Q: The target is D,D-heptose 1,7-bisphosphate phosphatase from Veillonella montpellierensis: MKKKILFLDRDGVLNRDVSYLYKIEEFEWIDGAIDALIEAYHRNYEIIIVTNQSGIARGYYTVDDMNRLHAYMVEELRGYGVPILDIFYCPHHKDGIIPMYTKDCDCRKPKPGMLFQAMRKYDIDMASSFFIGDSTRDVEAAHNAGIDGYLFSGGRLDLFMKQVWEQRVNEGI

The starting minibinder is: QPPPDFDAMYAKVEPYDLTDRELRKLYGGAWFYRYILNDGGDEEEFIRLLRRHYFNDDPAQDALFDLLVKVIMQ

Structure prediction before any mutation:
């Protein structure tokens, strides 16, 4: 059974971007983010987070630190009845200090490697699926994988997503 | 697998006057081919996943699918 996926960046889309966020006490949802995810789930979309996390390569936090933040996010959304299907992350950066993560990888957006990881793991309806990001790198990663991408420029995510849903209906998707 | 040569691929498909969305399948498929082979997969897995993900196993798209496989795997 093919899955309709809403792919989203984390920082600047789901949570307020405070640069190298890993502490739960500094986490804040973007206005309308939870409402946007509730609507997507009610439209039979499954949710995958796709995030560059170069702070790991830079030694600012660990994979364990990141996983604790993600568990907090997943648990909060579960309280609203919204499951997260999966989270893909890129811990790499060419200018990092942690040797195992210091490289020019194929998964760091705008390269499409994390989307291909999802495609190898899940049976995805590509025409129905799309990516929301707050950087041109996100839209470029989506296009490099052959998926529609939309640039969120701030404000309320739920209102932005309403425009996206309307646009896709008008395009016959 | 080396990076895709998109200029060469575009030249091969230009006579077919593909839409922007169809060209995205070509380019996404080319990147996906490289990814699958570089990540320990084989051409059979690539062909199966390309047909499944990008073409929904839809027989009406077989002509485009066959064209893109030929261009990507050359």
């Amino acid at each position: 059974m093919k899955k309709k996926i809403l792919f989203l960046d984390r920082d600047g889309v789901l949570n307020r971007d405070v640069s190298y966020l890993y502490k739960i006490e500094e986490f804040e949802w973007i206005d309308g983010a939870i409402d946007a995810l509730i609507e997507a789930y009610h439209r039979n979309y499954e949710i995958i987070i796709v995030t560059n996390q170069s702070g790991i390569a830079r030694g600012y936090y660990t994979v364990d630190d990141m996983n604790r933040l993600h568990a907090y996010m997943v648990e909060e959304l579960r309280g609203y009845g919204v499951p997260i299907l999966d989270i893909f992350y890129c811990p790499h950066h060419k200018d990092g200090i942690i040797p195992m993560y210091t490289k020019d990888c194929d998964c760091r957006k705008p390269k499409p490697g994390m989307l291909f990881q999802a495609m190898r793991k899940y049976d995805i309806d590509m025409a129905s699926s799309f990516f929301i990001g707050d950087s041109t790198r996100d839209v470029e990663a989506a296009h490099n994988a052959g998926i529609d991408g939309y640039l969120f420029s701030g404000g309320r995510l739920d209102l932005f997503m309403k425009q996206v849903w309307e646009q896709r209906v008008n395009e016959g998707i | 697998q080396p990076p895709p040569d998109f200029d060469a691929m575009y030249a091969k498909v230009e006579p077919y006057d593909l839409t922007d969305r169809e060209l995205r399948k070509l380019y996404g498929g080319a990147w996906f081919y490289r990814y699958i082979l570089n990540d320990g997969g084989d051409e059979e897995e690539f062909i199966r996943l390309l047909r499944r993900h990008y073409f929904n196993d839809d027989p009406a798209q077989d002509a485009l699918f066959d064209l893109l496989v030929k261009v990507i795997m050359q």

A: All structures here are computed, so every effect on binding is a prediction rather than a measurement.

Q: What happens when the binder takes E45->M and Y54->E together?

A: Predicted affinity is essentially unchanged. In the binder's third helix, position 45 loses its salt bridge to target R120. Position 54 keeps touching target M126 but gives up M119 and A145, including a backbone hydrogen bond. The contacts don't explain why these losses cost so little. The starting design remains the template.

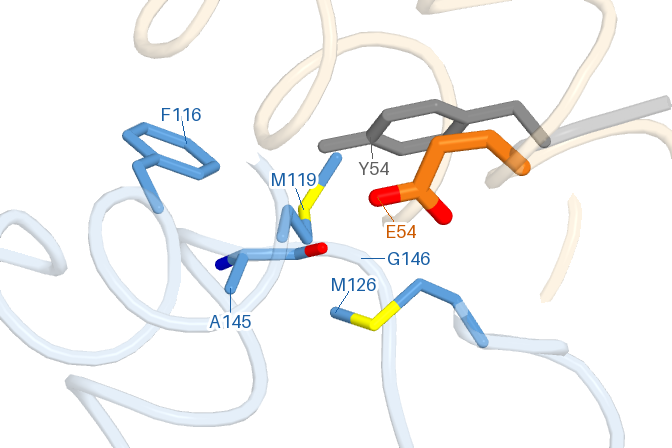
Y54->E near target M119, M126 and A145, with the old side chain gray, the new one orange and target residues blue. Throughout, dashed lines are the polar contacts of just the one model drawn; the description keeps to bonds found in a majority of the models.

Q: What about Y35->G with R52->E?

A: This mutant ranks far worse and is dropped. Glycine removes the second-helix ring that lay against target F116 and R120. In the third helix, glutamate replaces arginine's salt bridge to target D123 with a like charge. Either swap could be responsible.

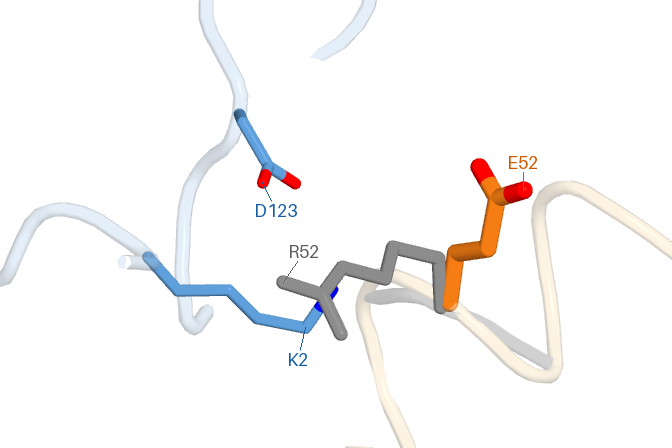
R52->E beside target K2 and D123.

Q: How does D39->G fare?

A: It is predicted to impair binding. The second-helix aspartate pairs with target R120, which glycine scarcely reaches. New contacts elsewhere evidently don't compensate, and glycine may also loosen the helix. D39 stays.

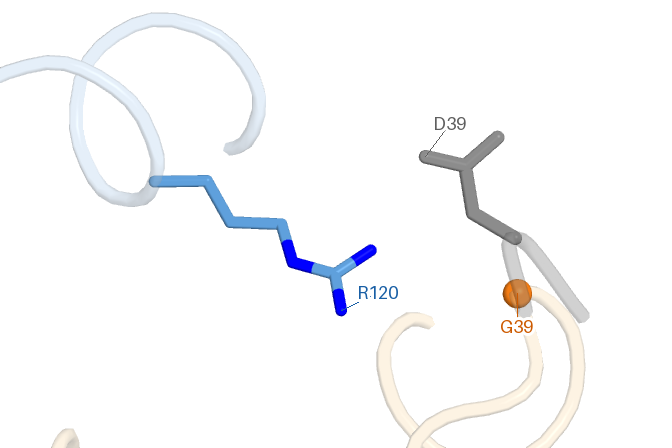
D39->G beside target R120.

Q: And R52->L alone?

A: It comes out behind in the prediction. Leucine keeps the backbone hydrogen bond to target K2 and still touches target D123, but cannot form the salt bridge. That suggests the positive charge is useful, and the template keeps it.

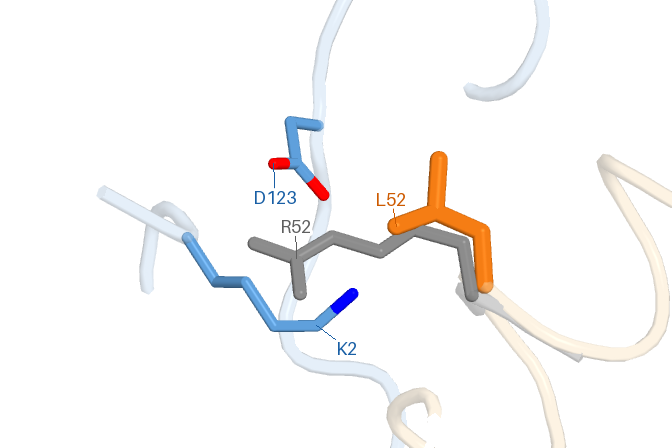
R52->L with target K2 and D123.

Q: What does H53->N do?

A: Predicted affinity increases, making this mutant the template. The third-helix histidine touches target M119, D123, I124 and M126. Asparagine retains the M119 packing and the hydrogen bond to the I124 backbone, while its own backbone bonds to that of M126. Binder N56 also gains a hydrogen bond to target D125. The smaller polar side chain may fit this loop better, though the M126 bond also appears in unimproved mutants.

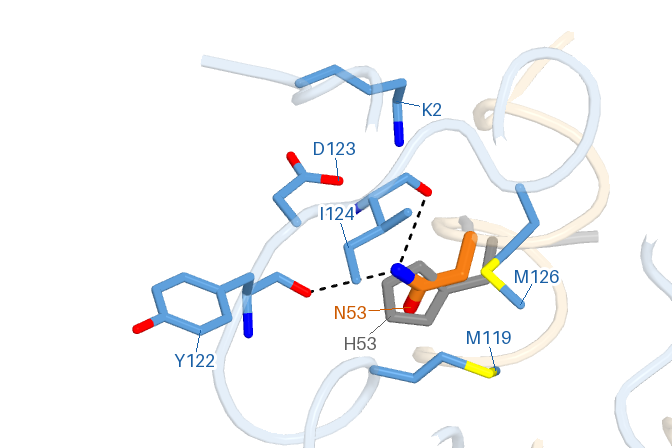
H53->N among target M119, D123, I124 and M126.

Q: What follows from Y35->F?

A: It is predicted to improve binding and joins the template. Tyrosine rests against target F116 alone at this stage, whereas phenylalanine also reaches G113 and Q117. Without its hydroxyl, the ring may settle more fully onto that target helix.

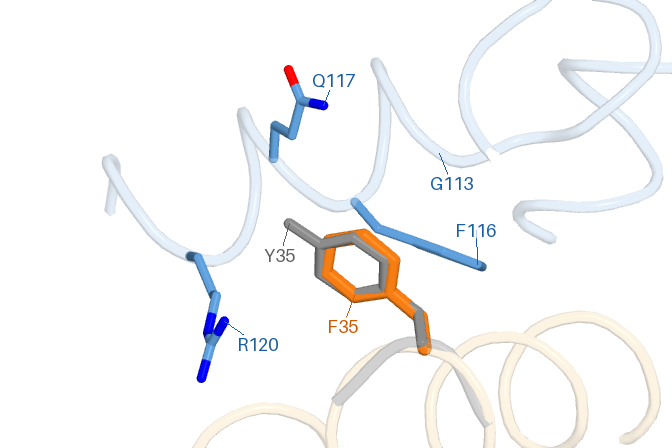
Y35->F against target G113, F116 and Q117.

Q: How about R24->Q together with F32->L?

A: The pair comes out ahead in the prediction, and both second-helix swaps are carried forward. Glutamine trades arginine's salt bridge with target D148 for a hydrogen bond, and its packing moves from target H143 and G146 to G146 and I147. Leucine covers target F116 and M119 as phenylalanine did. Neither swap can be credited separately.

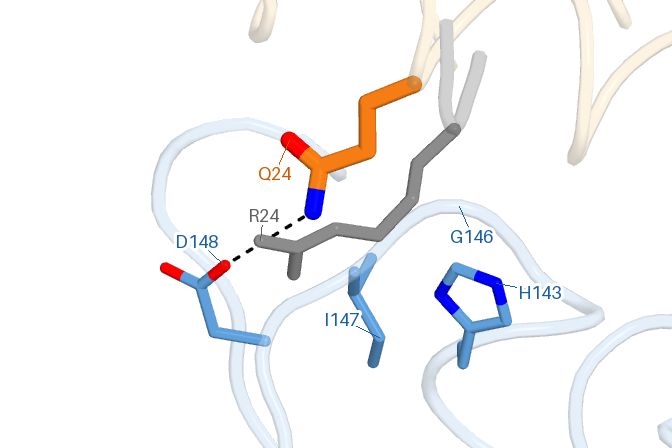
R24->Q near target H143, G146, I147 and D148.

Q: And R21->E with Y27->N?

A: Predicted affinity decreases, so the template stands. Binder R21, early in the second helix, forms salt bridges with target D148 and E171 and leans on I173. Glutamate, plausibly repelled by those acids, makes no lasting contact. The short N27 also largely loses tyrosine's hold on target H143 and N144, so both swaps may contribute.

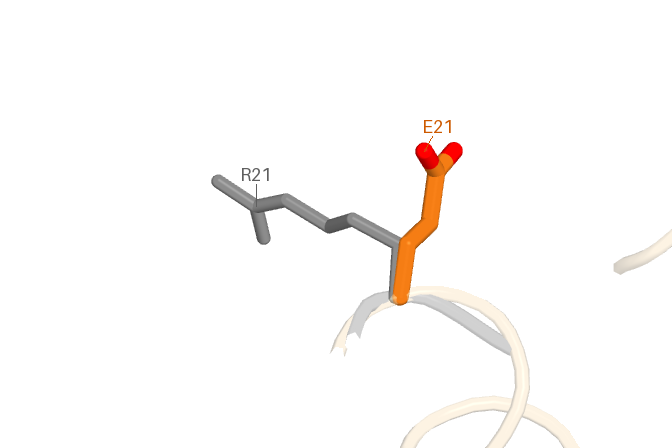
R21->E, with the old binder overlaid on the new pose and no target residue near enough to draw.

Q: What if F35->Y restores the hydroxyl?

A: The mutant ranks about level, and F35 stays. Tyrosine now keeps the contacts with target G113 and F116 and adds D106. Phenylalanine's earlier advantage therefore seems to depend on the surrounding design.

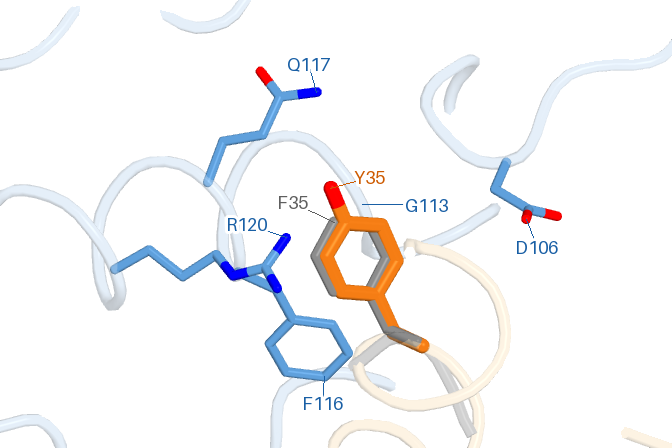
F35->Y near target D106, G113 and F116.

Q: What comes of G28->R?

A: It is predicted to be damaging and is set aside. This second-helix glycine only grazes target F116 and residues 144 to 146. Arginine touches target G146 and hydrogen bonds to the H143 backbone, but binder R21 loses both salt bridges. Added bulk here may push neighboring contacts out of place.

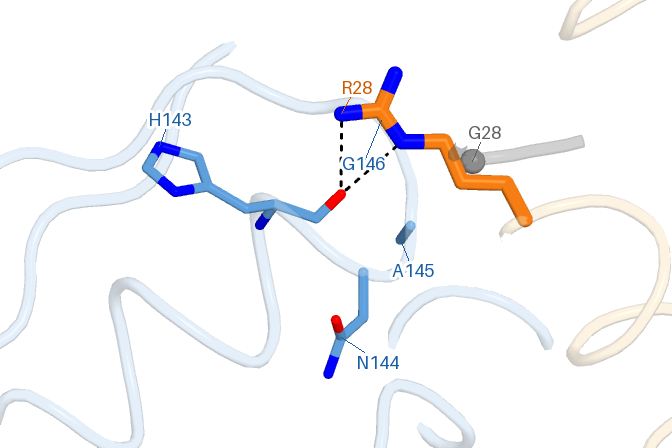
G28->R beside target H143, N144, A145 and G146.

Q: How does F35->L compare with the template?

A: It ranks worse, so phenylalanine remains. Leucine still touches target F116 but exchanges G113 for D106 and P112. A flat ring probably fits better than a branched chain over the surface that glycine leaves open.

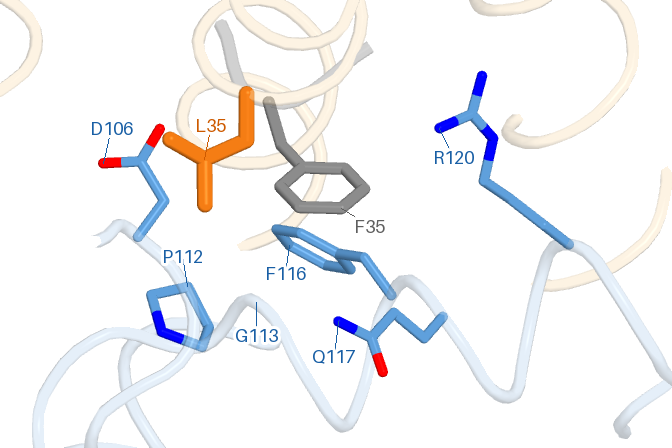
F35->L among target D106, P112, G113 and F116.

Q: What about D39->Q?

A: The swap is predicted to be tolerated, without displacing the template. The salt bridge to target R120 gives way to a hydrogen bond with target D106. Considering the glycine mutant, this position seems to benefit from a polar contact, though not necessarily a charged one.

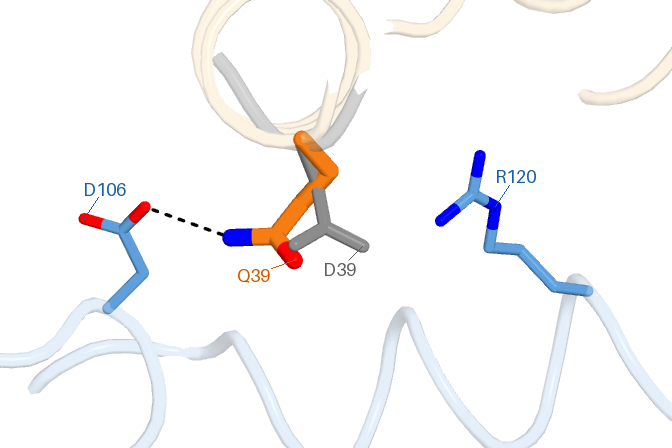
D39->Q with target D106 and R120.

Q: And Q24->S?

A: Predicted affinity barely moves, and Q24 stays. Serine touches target G146 but loses the I147 packing and the hydrogen bond to D148, so those contacts appear dispensable.

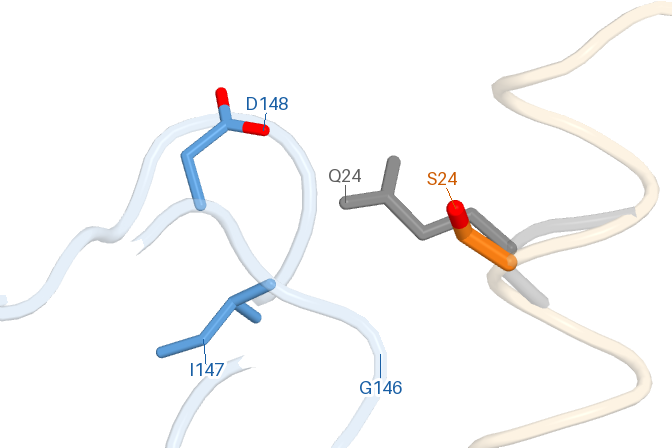
Q24->S near target G146, I147 and D148.

Q: What does Y27->R change?

A: It comes out even in the prediction, leaving Y27 in place. Arginine lies along target H143 and N144 as tyrosine does, and hydrogen bonds to both rather than just N144. Reach and a polar tip may matter more here than a ring.

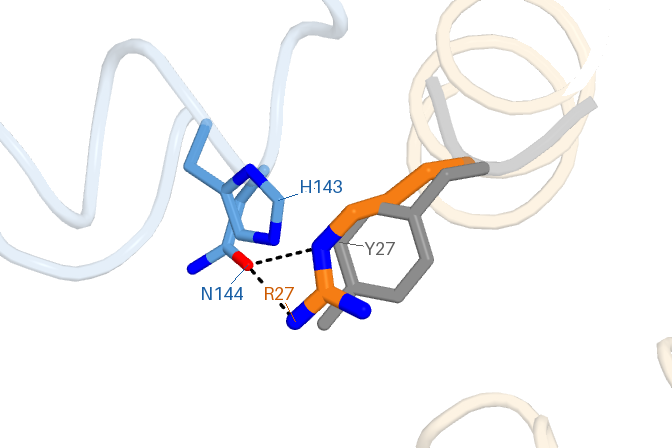
Y27->R against target H143 and N144.

Q: How does W31->Q fare?

A: It ranks much the same, and the template is unchanged. Glutamine touches the same target residues, F116 and N144, suggesting that this second-helix position doesn't need tryptophan's large ring.

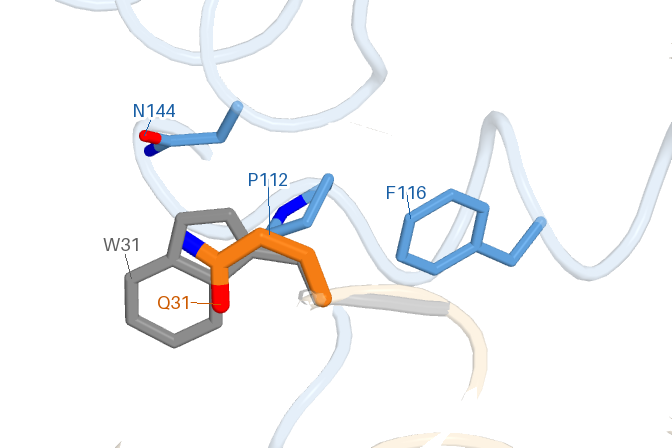
W31->Q near target P112, F116 and N144.

Q: What happens with Q24->L and G28->T?

A: Together they are predicted to impair binding, and neither is kept. Leucine loses glutamine's contacts and only brushes target H143, while threonine presses on target A145. Binder R21 again loses both salt bridges, and binder L32 leaves target M119. This resembles the suspected crowding from G28->R, though leucine may share the blame.

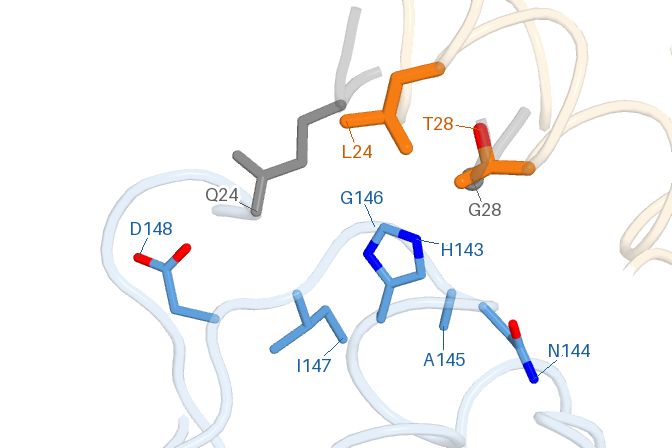
G28->T and Q24->L along target H143 to D148.

Q: And L32->A?

A: Predicted affinity holds steady, so L32 stays. Alanine keeps touching target F116 but loses M119. Binder L49 picks up that contact, perhaps compensating.

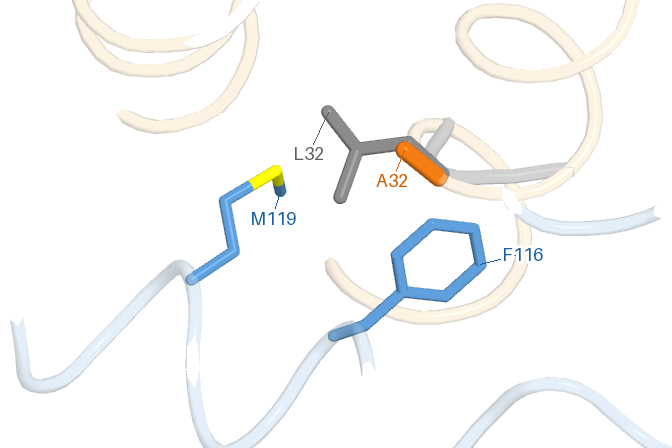
L32->A beside target F116 and M119.

Q: Which design is best overall?

A: The template carrying R24->Q, F32->L, Y35->F and H53->N. It ranks far better than the start, and its interface is predicted with confidence.

Its sequence is: QPPPDFDAMYAKVEPYDLTDRELQKLYGGAWLYRFILNDGGDEEEFIRLLRRNYFNDDPAQDALFDLLVKVIMQ

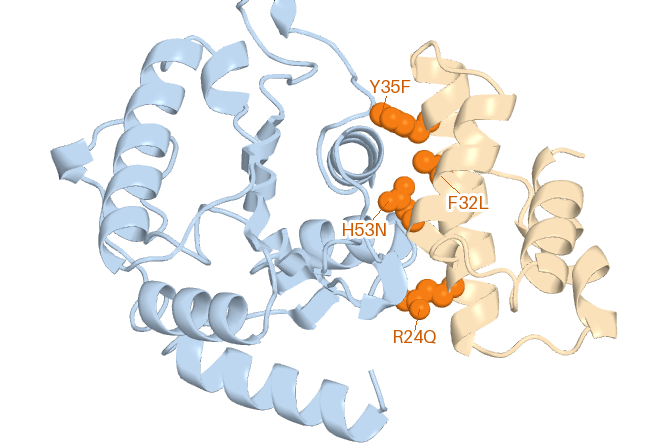
The whole final complex, with the target pale blue, the binder pale orange and side chains that differ from the start as orange spheres.

Q: What does this target want from a binder?

A: The predictions favor a second helix lying across target F116, with an aromatic ring at binder position 35 and glycine at 28. Arginine at 21 meets target D148 and E171, and a polar residue at 39 reaches target R120 or D106. From the third helix, they favor arginine at 52 beside target D123, and asparagine at 53 hydrogen bonding to the target backbone.

Other binder positions are more forgiving: 24 accepts glutamine or serine, 27 tyrosine or arginine, 31 tryptophan or glutamine, and 32 leucine or alanine.

The predictions argue against bulk at 28, leucine at 35 or 52, and glycine at 39. Glutamate at 21 or 52 and glycine at 35 also look unfavorable, although each appears only alongside another swap.